User: What is the target, and where does the binder sit on it?

Reply: It is a histidine kinase from Bdellovibrionota, possibly just one domain of it. The modelled site spans a strand, a neighbouring helix and nearby loops.

User: Here is the target: MKHISVEEFTTPAVHVVDQNASIDIAFKIMKDNGIRHLPVSDGNQIVGIISERDVMSIYGKSWCDGVLVKDFMNESVLAVNKDDSLGEVAYQLSSNKVGSAIVLNNRNRVYGIFTVTDALNALVEVFVDDAYKRSDLRN

And the starting minibinder, 82 residues long: MLITYKIYRFDPDKNDFVQIAEGEAESTEEQAQAVANQIAVAYAAENGIKLKDGFITYQLPPDEDGEPQPEVAVFPDPARLQ

Backbone model:
């Protein structure tokens, strides 16, 4: 049976935002870098995840100057290791009823964010790729 | 270790934040955010910039395995000095 790690379907996070940063800053980072989820830090560890959907719900309103990332972030952080099984991580998203997980490397530092959308894309690729690659002639 | 940082300010003509400074500073990993905050607060004071109009990013050097570290965006706050 082929082991597929969650790392294979996780985009590495190259940006993190502090929980006390304004929503405007989070939106700028997402827009400039084409990313839809940001890990949120308290200075020591990842304490949340904020999404483009969260930011777009309030972006552009005059009161957002005082709105901080921690006020809208998802604090239900599921953490997994980059080497964990893709299927097990997808199961954990479902059973914990969360839309995303923080993926850590082997030094417990943030590697990236794995989302339900990433899980769906992985399913599509595995089924389509498996169907096209499936051959009675395999090694 | 030497962390790198970039300081941004909101530019109303562009309706966007623009980089206005960059540099390096000595820090530990644990102190990096506090150091970046101190730099941003000091820079804003020296240049007459409102803190709410700006932010700073910092980045640690690559880790022991050579893996790059994320760039961390911080909203400067004089109440969080030290």
């Amino acid at each position: 049976m082929k082991h597929i790690s969650v790392e294979e379907f996780t985009t590495p996070a190259v940006h993190v935002v502090d929980q006390n940063a304004s929503i405007d800053i989070a939106f700028k980072i997402m827009k400039d870098n084409g990313i839809r989820h940001l890990p949120v830090s308290d200075g020591n560890q990842i304490v949340g995840i904020i999404s483009e959907r969260d930011v777009m719900s309030i972006y552009g309103k005059s009161w957002c100057d005082g709105v901080l990332v921690k006020d809208f972030m998802n604090e239900s952080v599921l953490a997994v290791n980059k080497d964990d099984s893709l299927g097990e991580v997808a199961y954990q998203l479902s059973s914990n009823k969360v839309g995303s997980a923080i993926v850590l490397n082997n030094r417990n530092r943030v590697y990236g964010i794995f989302t339900v959308t990433d899980a769906l894309n992985a399913l599509v690729e595995v089924f389509v790729d498996d169907a096209y690659k499936r051959s009675d002639l395999r090694n | 270790m030497l962390i790198t940082y970039k300081i941004y300010r909101f530019d109303p003509d562009k309706n966007d934040f623009v980089q206005i400074a960059e540099g390096e500073a000595e820090s530990t990993e644990e102190q990096a955010q506090a150091v970046a905050n101190q730099i941003a607060v000091a820079y804003a004071a020296e240049n007459g910039i409102k803190l709410k109009d700006g932010f700073i990013t910092y980045q640690l050097p690559p880790d022991e395995d050579g893996e790059p570290q994320p760039e961390v965006a911080v909203f400067p706050d004089p109440a969080r000095l030290q």

How do they meet?

Reply: A binder strand pairs with the target's backbone at Val14, Val16 and Asp18. Binder aromatics lie against Ile25 and Lys28 on the target's helix, and acidic binder residues face its Arg107 and Arg109. All structures and binding outcomes here are computed, not measured.

User: Take each mutant against the best design so far. Is Phe17Tyr with Glu64Lys enhancing, neutral or detrimental?

Reply: Strongly detrimental, by prediction. The binder's loop residue Glu64 forms a salt bridge with target Arg107. Lysine puts a positive charge there instead, and binder Asp65 loses its bridge too. On the binder's second strand, Tyr17 packs against target Ile25 and Lys28 but loses the backbone hydrogen bond to Lys28. Repulsion is a plausible cause, though the swaps come together. Neither is kept.

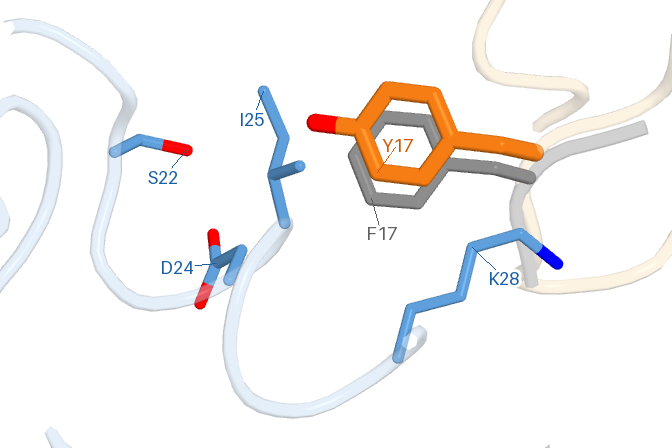
Phe17Tyr near Asp24, Ile25 and Lys28, with the old side chain gray, the new one orange and target residues blue. Each close-up shows one of several predicted models, with close polar atoms joined by dashes; the text follows the consensus of the predictions, so the two can differ.

User: Does Gln69Arg tend to improve or spoil binding?

Reply: It is predicted to improve it greatly. Gln69, in the same loop, only grazes target Arg109, whereas arginine packs against it. Arginines can stack despite their like charges, which may explain the gain, even as binder Arg80 loses its salt bridge to target Asp18. This becomes the best design so far.

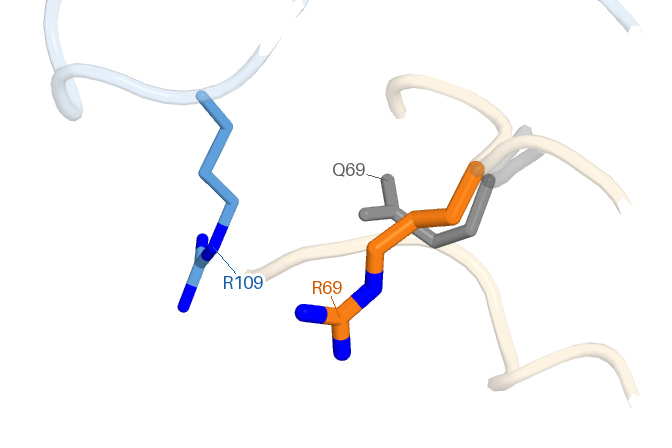
Gln69Arg beside target Arg109.

User: Do Phe55Leu and Arg80Gln together strengthen or weaken the complex?

Reply: They weaken it sharply in the prediction, leaving no reliable pose. Phe55, on the third strand, covers target Ile25 and Lys28, while Arg80 in the tail only brushes target Asn20. The smaller leucine may fill that patch poorly, but neither swap is isolated. Both are dropped.

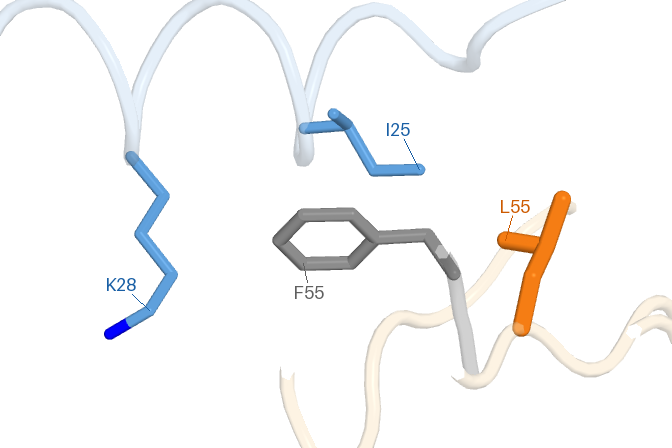
Phe55Leu with target Ile25 and Lys28.

User: Briefly: Phe17Glu and binding?

Reply: No predicted effect. Glutamate keeps both the packing against target Lys28 and the backbone hydrogen bond, so a ring seems dispensable at this stage. Phe17 stays.

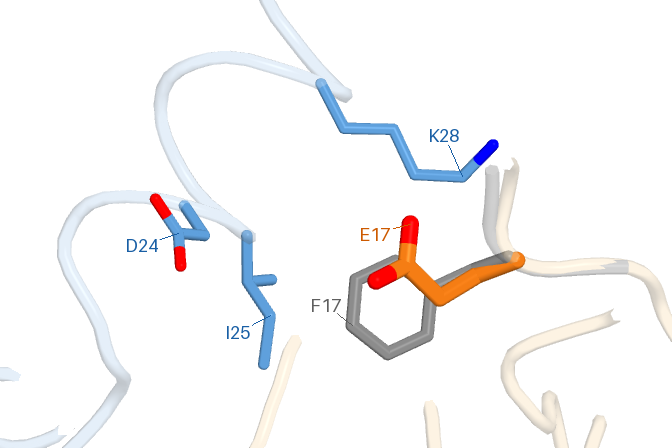
Phe17Glu near target Asp24, Ile25 and Lys28.

User: Is the Asp63Ala mutant predicted to be the better binder?

Reply: No, predicted far worse, with no dependable placement on the target. Asp63 makes only glancing contact with target Asn105, Arg107 and Arg109, which hardly explains such a loss. It may shape its loop or offset the nearby positive charge. Aspartate stays.

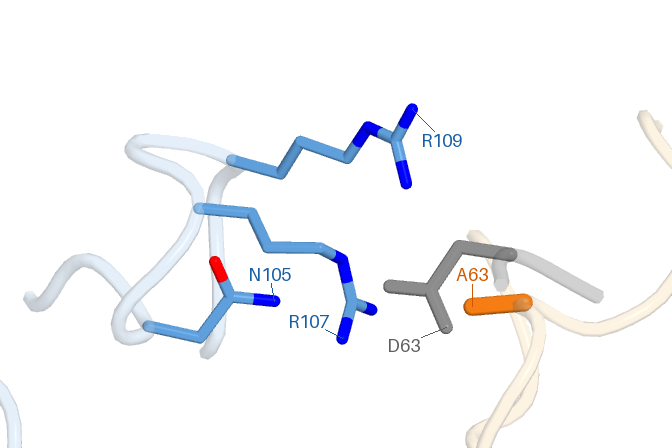
Asp63Ala near target Asn105, Arg107 and Arg109.

User: How would binding shift with Gln33Leu and Glu71Tyr?

Reply: It would probably weaken. Gln33, on the binder's helix, hydrogen-bonds to target Asp18; leucine can only pack against Asp18 and Gly43. Tyr71, on the pairing strand, keeps the backbone bonds and adds contact with target Val14. Leaving a carboxylate beside a greasy side chain may be the cost, although binder Arg80 regains its bridge to Asp18. The pair is discarded.

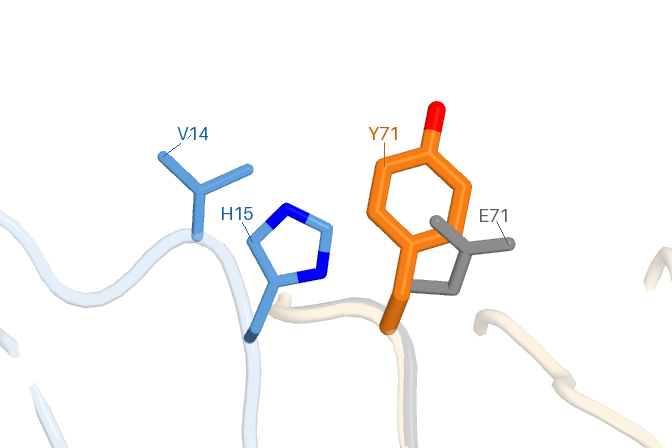
Glu71Tyr beside target Val14 and His15.

User: How would you classify Ala44Leu with Phe75Pro?

Reply: Enhancing, by prediction. Helix position 44 has no lasting target contact either way. Just past the pairing strand, Phe75 rests on target Ala21 and Ile25, whereas proline sits against Asp18, Asn20 and Ala21. Binder Phe17 now reaches Ile25, and Tyr8 reaches target Lys28. The binder may be settling closer to the helix, but neither swap earns the credit alone. Both join the best design so far.

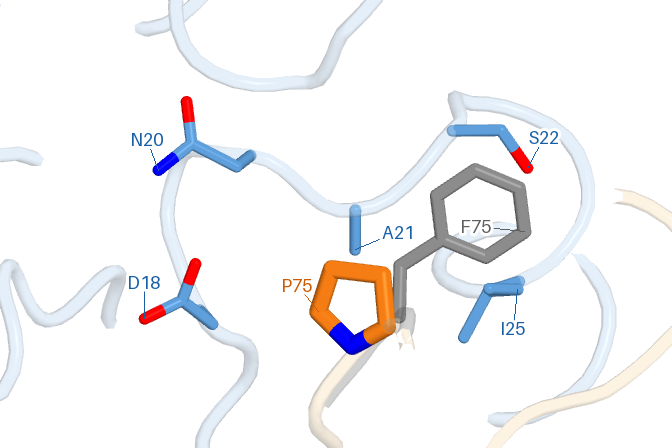
Phe75Pro among target Asp18, Asn20, Ala21 and Ile25.

User: Does Gln33His tend to help or harm binding?

Reply: It seems to do neither in the prediction. Histidine preserves the hydrogen bond to target Asp18 and adds packing on Asp18 and Gly43. That fits a preference for a hydrogen-bond donor here. Gln33 remains.

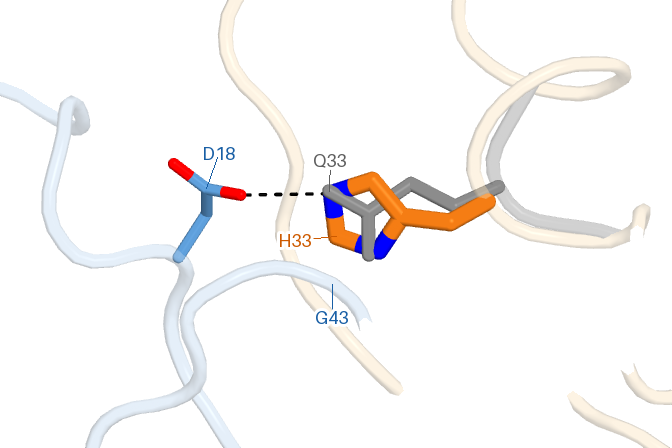
Gln33His with target Asp18 and Gly43.

User: Do Glu64Asp and Glu71Phe strengthen or weaken the complex?

Reply: Neither, as modelled. Glu64 now packs on target Arg107 and bridges to Arg109; the shorter aspartate only skims Arg107. Phe71 keeps the strand pairing and adds packing on target Val14 and His15, while binder Tyr8, Pro70 and Val72 each lose a contact. Gains and losses may cancel, and neither swap is kept.

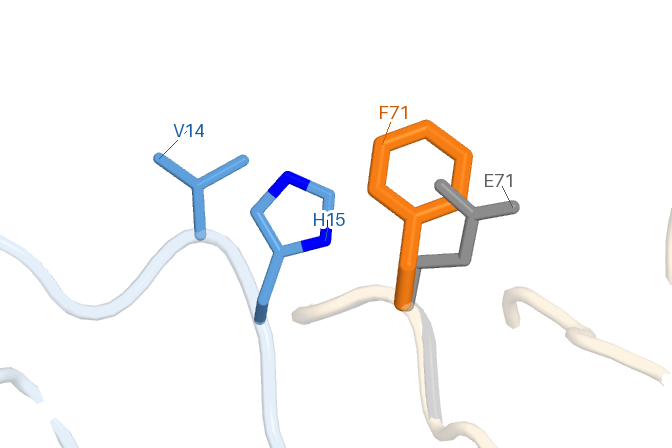
Glu71Phe beside target Val14 and His15.

User: In short: Phe17Leu plus Asp65Asn?

Reply: They impair predicted binding. Phe17 spans target Asp24, Ile25 and Lys28, but leucine touches only Lys28 and loses the backbone bond. Neutral Asn65 gives up the salt bridge to target Arg107. Binder Tyr8 and Phe55 also slip off Lys28, and Arg69 no longer packs on target Arg109. Either swap could be responsible, and both are dropped.

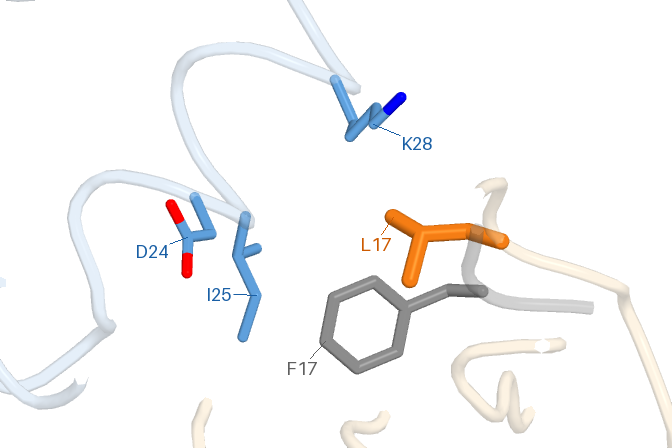
Phe17Leu near target Asp24, Ile25 and Lys28.

User: Is Phe17Tyr alone predicted to bind better?

Reply: No, predicted comparable. Tyrosine keeps the ring's contacts and its hydroxyl bonds to target Asp24, though binder Arg69 stops packing on target Arg109. This points to Glu64Lys as the trouble in the first mutant, although the background has since changed. Phe17 stays.

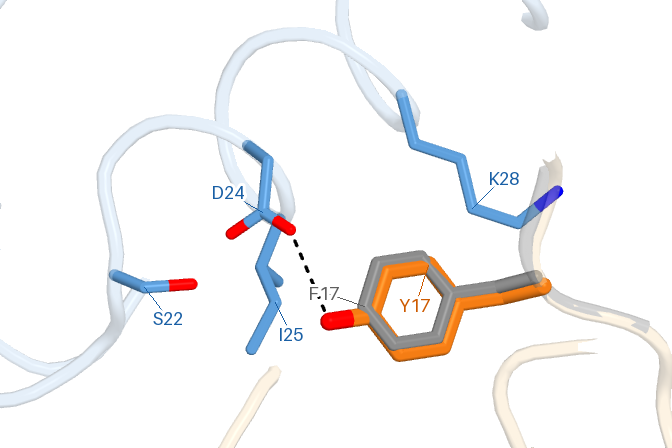
Phe17Tyr with target Ser22, Asp24, Ile25 and Lys28.

User: How would binding shift if the binder took on Glu71Asp and Val72Thr?

Reply: It would probably not shift. Asp71 keeps the backbone pairing and adds a hydrogen bond to target His15. Threonine, branched like valine, still packs on target Val16. Neither is carried forward.

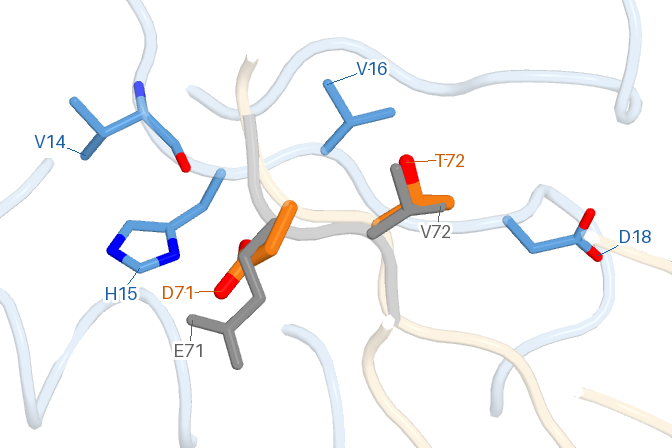
Glu71Asp and Val72Thr along target Val14, His15, Val16 and Asp18.

User: Asp16Leu with Glu71Val: enhancing, neutral or detrimental?

Reply: Predicted detrimental. Binder Asp16, on the second strand, bridges to target Lys28 despite lying near the target's acidic Asp32; leucine makes no stable contact. Val71 keeps the pairing and touches target His15, while binder Val72 loses target Val16. Since position 71 tolerates other swaps, the lost salt bridge is the likelier cause. Both are discarded.

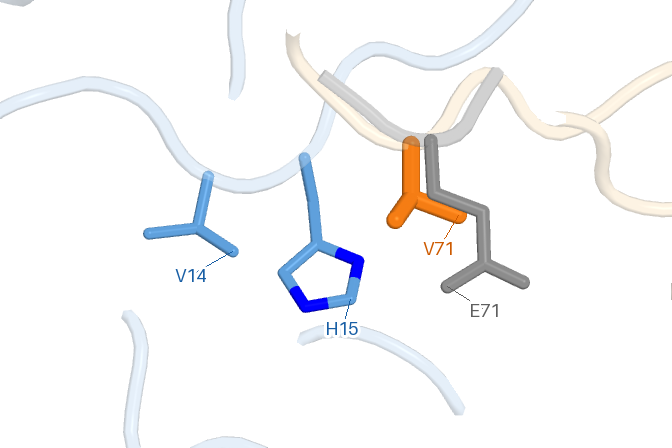
Glu71Val beside target Val14 and His15.

User: Do Glu64Val and Glu71Asp tend to improve or spoil binding?

Reply: Apparently neither, by prediction. Valine forfeits the bridge to target Arg109 and scarcely meets Arg107, while Asp71 holds the strand pairing. Binder Glu67 gains a hydrogen bond to target Asn105, and Pro70 loses target Val110. Removing the charge at 64 thus seems easier to bear than reversing it. The best design so far stands.

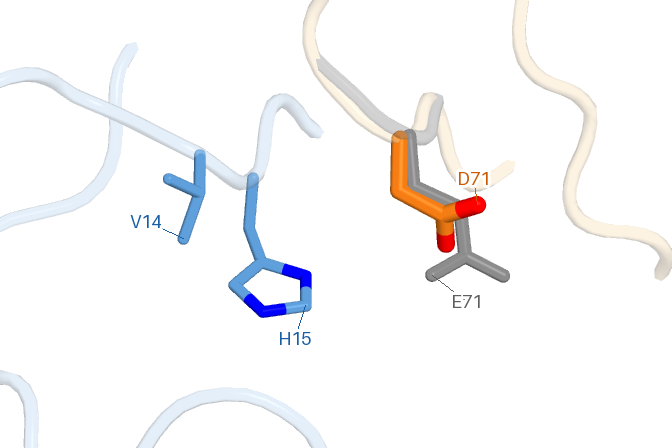
Glu71Asp beside target Val14 and His15.

User: Does Pro75Gln strengthen or weaken the complex?

Reply: It is predicted to do neither. Glutamine trades proline's contacts with target Asp18 and Asn20 for packing on Ile25 and a hydrogen bond to the Ser22 backbone, keeping Ala21. Proline's ring therefore seems inessential, but it stays.

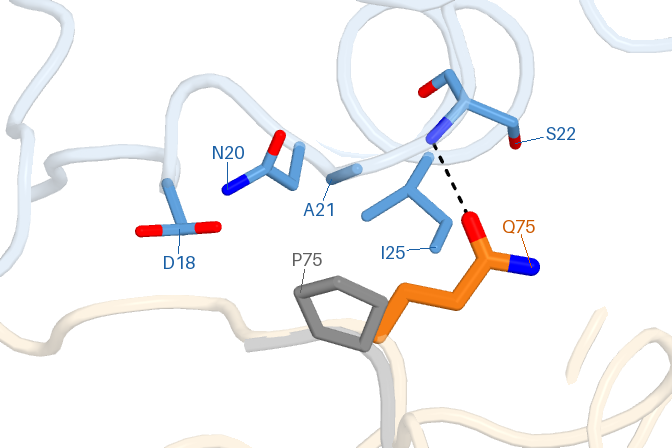
Pro75Gln among target Asp18, Asn20, Ala21, Ser22 and Ile25.

User: Briefly: Glu29Tyr with Pro70Arg?

Reply: They are expected to impair binding. Glu29, on the binder's helix, bridges to target Arg109, which tyrosine merely packs against. Pro70, just before the pairing strand, nestles against target Val14, His15, Val16 and Val110; arginine keeps only Val110, adding a bond to its backbone. Binder Glu64 and Arg69 also lose Arg109. Lost charge pairing and lost packing could both contribute, and neither swap is kept.

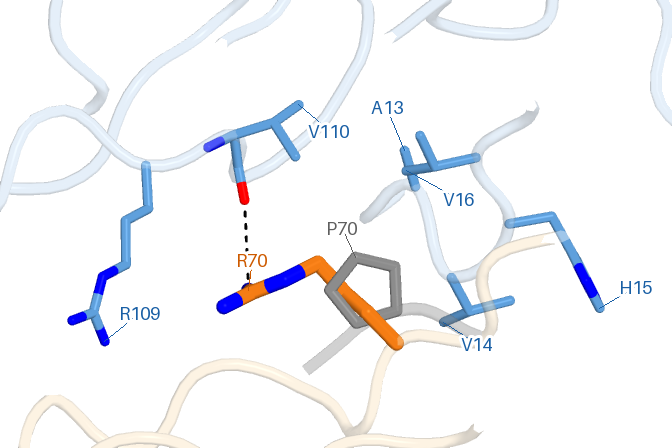
Pro70Arg near target Val14, His15, Val16, Arg109 and Val110.

User: Which design is best overall?

Reply: The one carrying Ala44Leu, Gln69Arg and Phe75Pro, predicted to bind far better than the start, with a confidently modelled interface: MLITYKIYRFDPDKNDFVQIAEGEAESTEEQAQAVANQIAVAYLAENGIKLKDGFITYQLPPDEDGEPRPEVAVPPDPARLQ

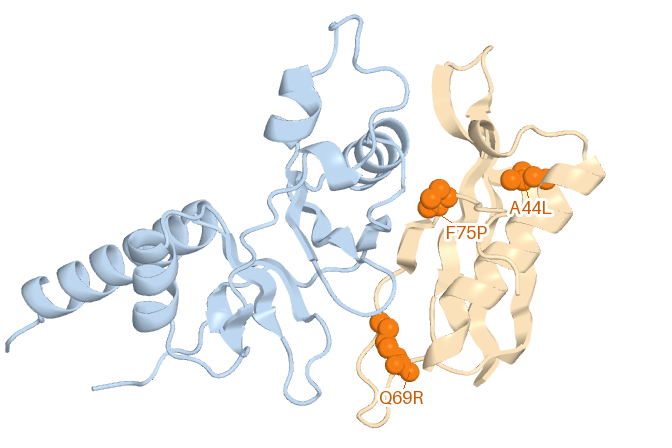
The final complex, with the target pale blue, the binder pale orange and the changed side chains as orange spheres.

User: What does this target want from a binder?

Reply: The predictions favor backbone pairing through binder positions 71 and 73, with considerable side-chain freedom at 71. Beside it, they favor proline at 70 against the target's valines, and a donor such as glutamine or histidine at 33 for target Asp18.

On the target's helix, they favor Phe55 and a residue at 17 that keeps the backbone bond to Lys28, with binder Asp16 pairing with that lysine's charge. Proline or glutamine serves at 75.

Around target Arg107 and Arg109, they favor acids at 29, 63 and 65, plus arginine at 69. Single swaps give the clearest support to Arg69 and to Asp63, which bridges to Arg109 in the final model; most other preferences rest on paired swaps. With that caution, the predictions argue against lysine at 64, stripping the acids at 16, 29, 63 or 65, and leucine at 17, 33 or 55.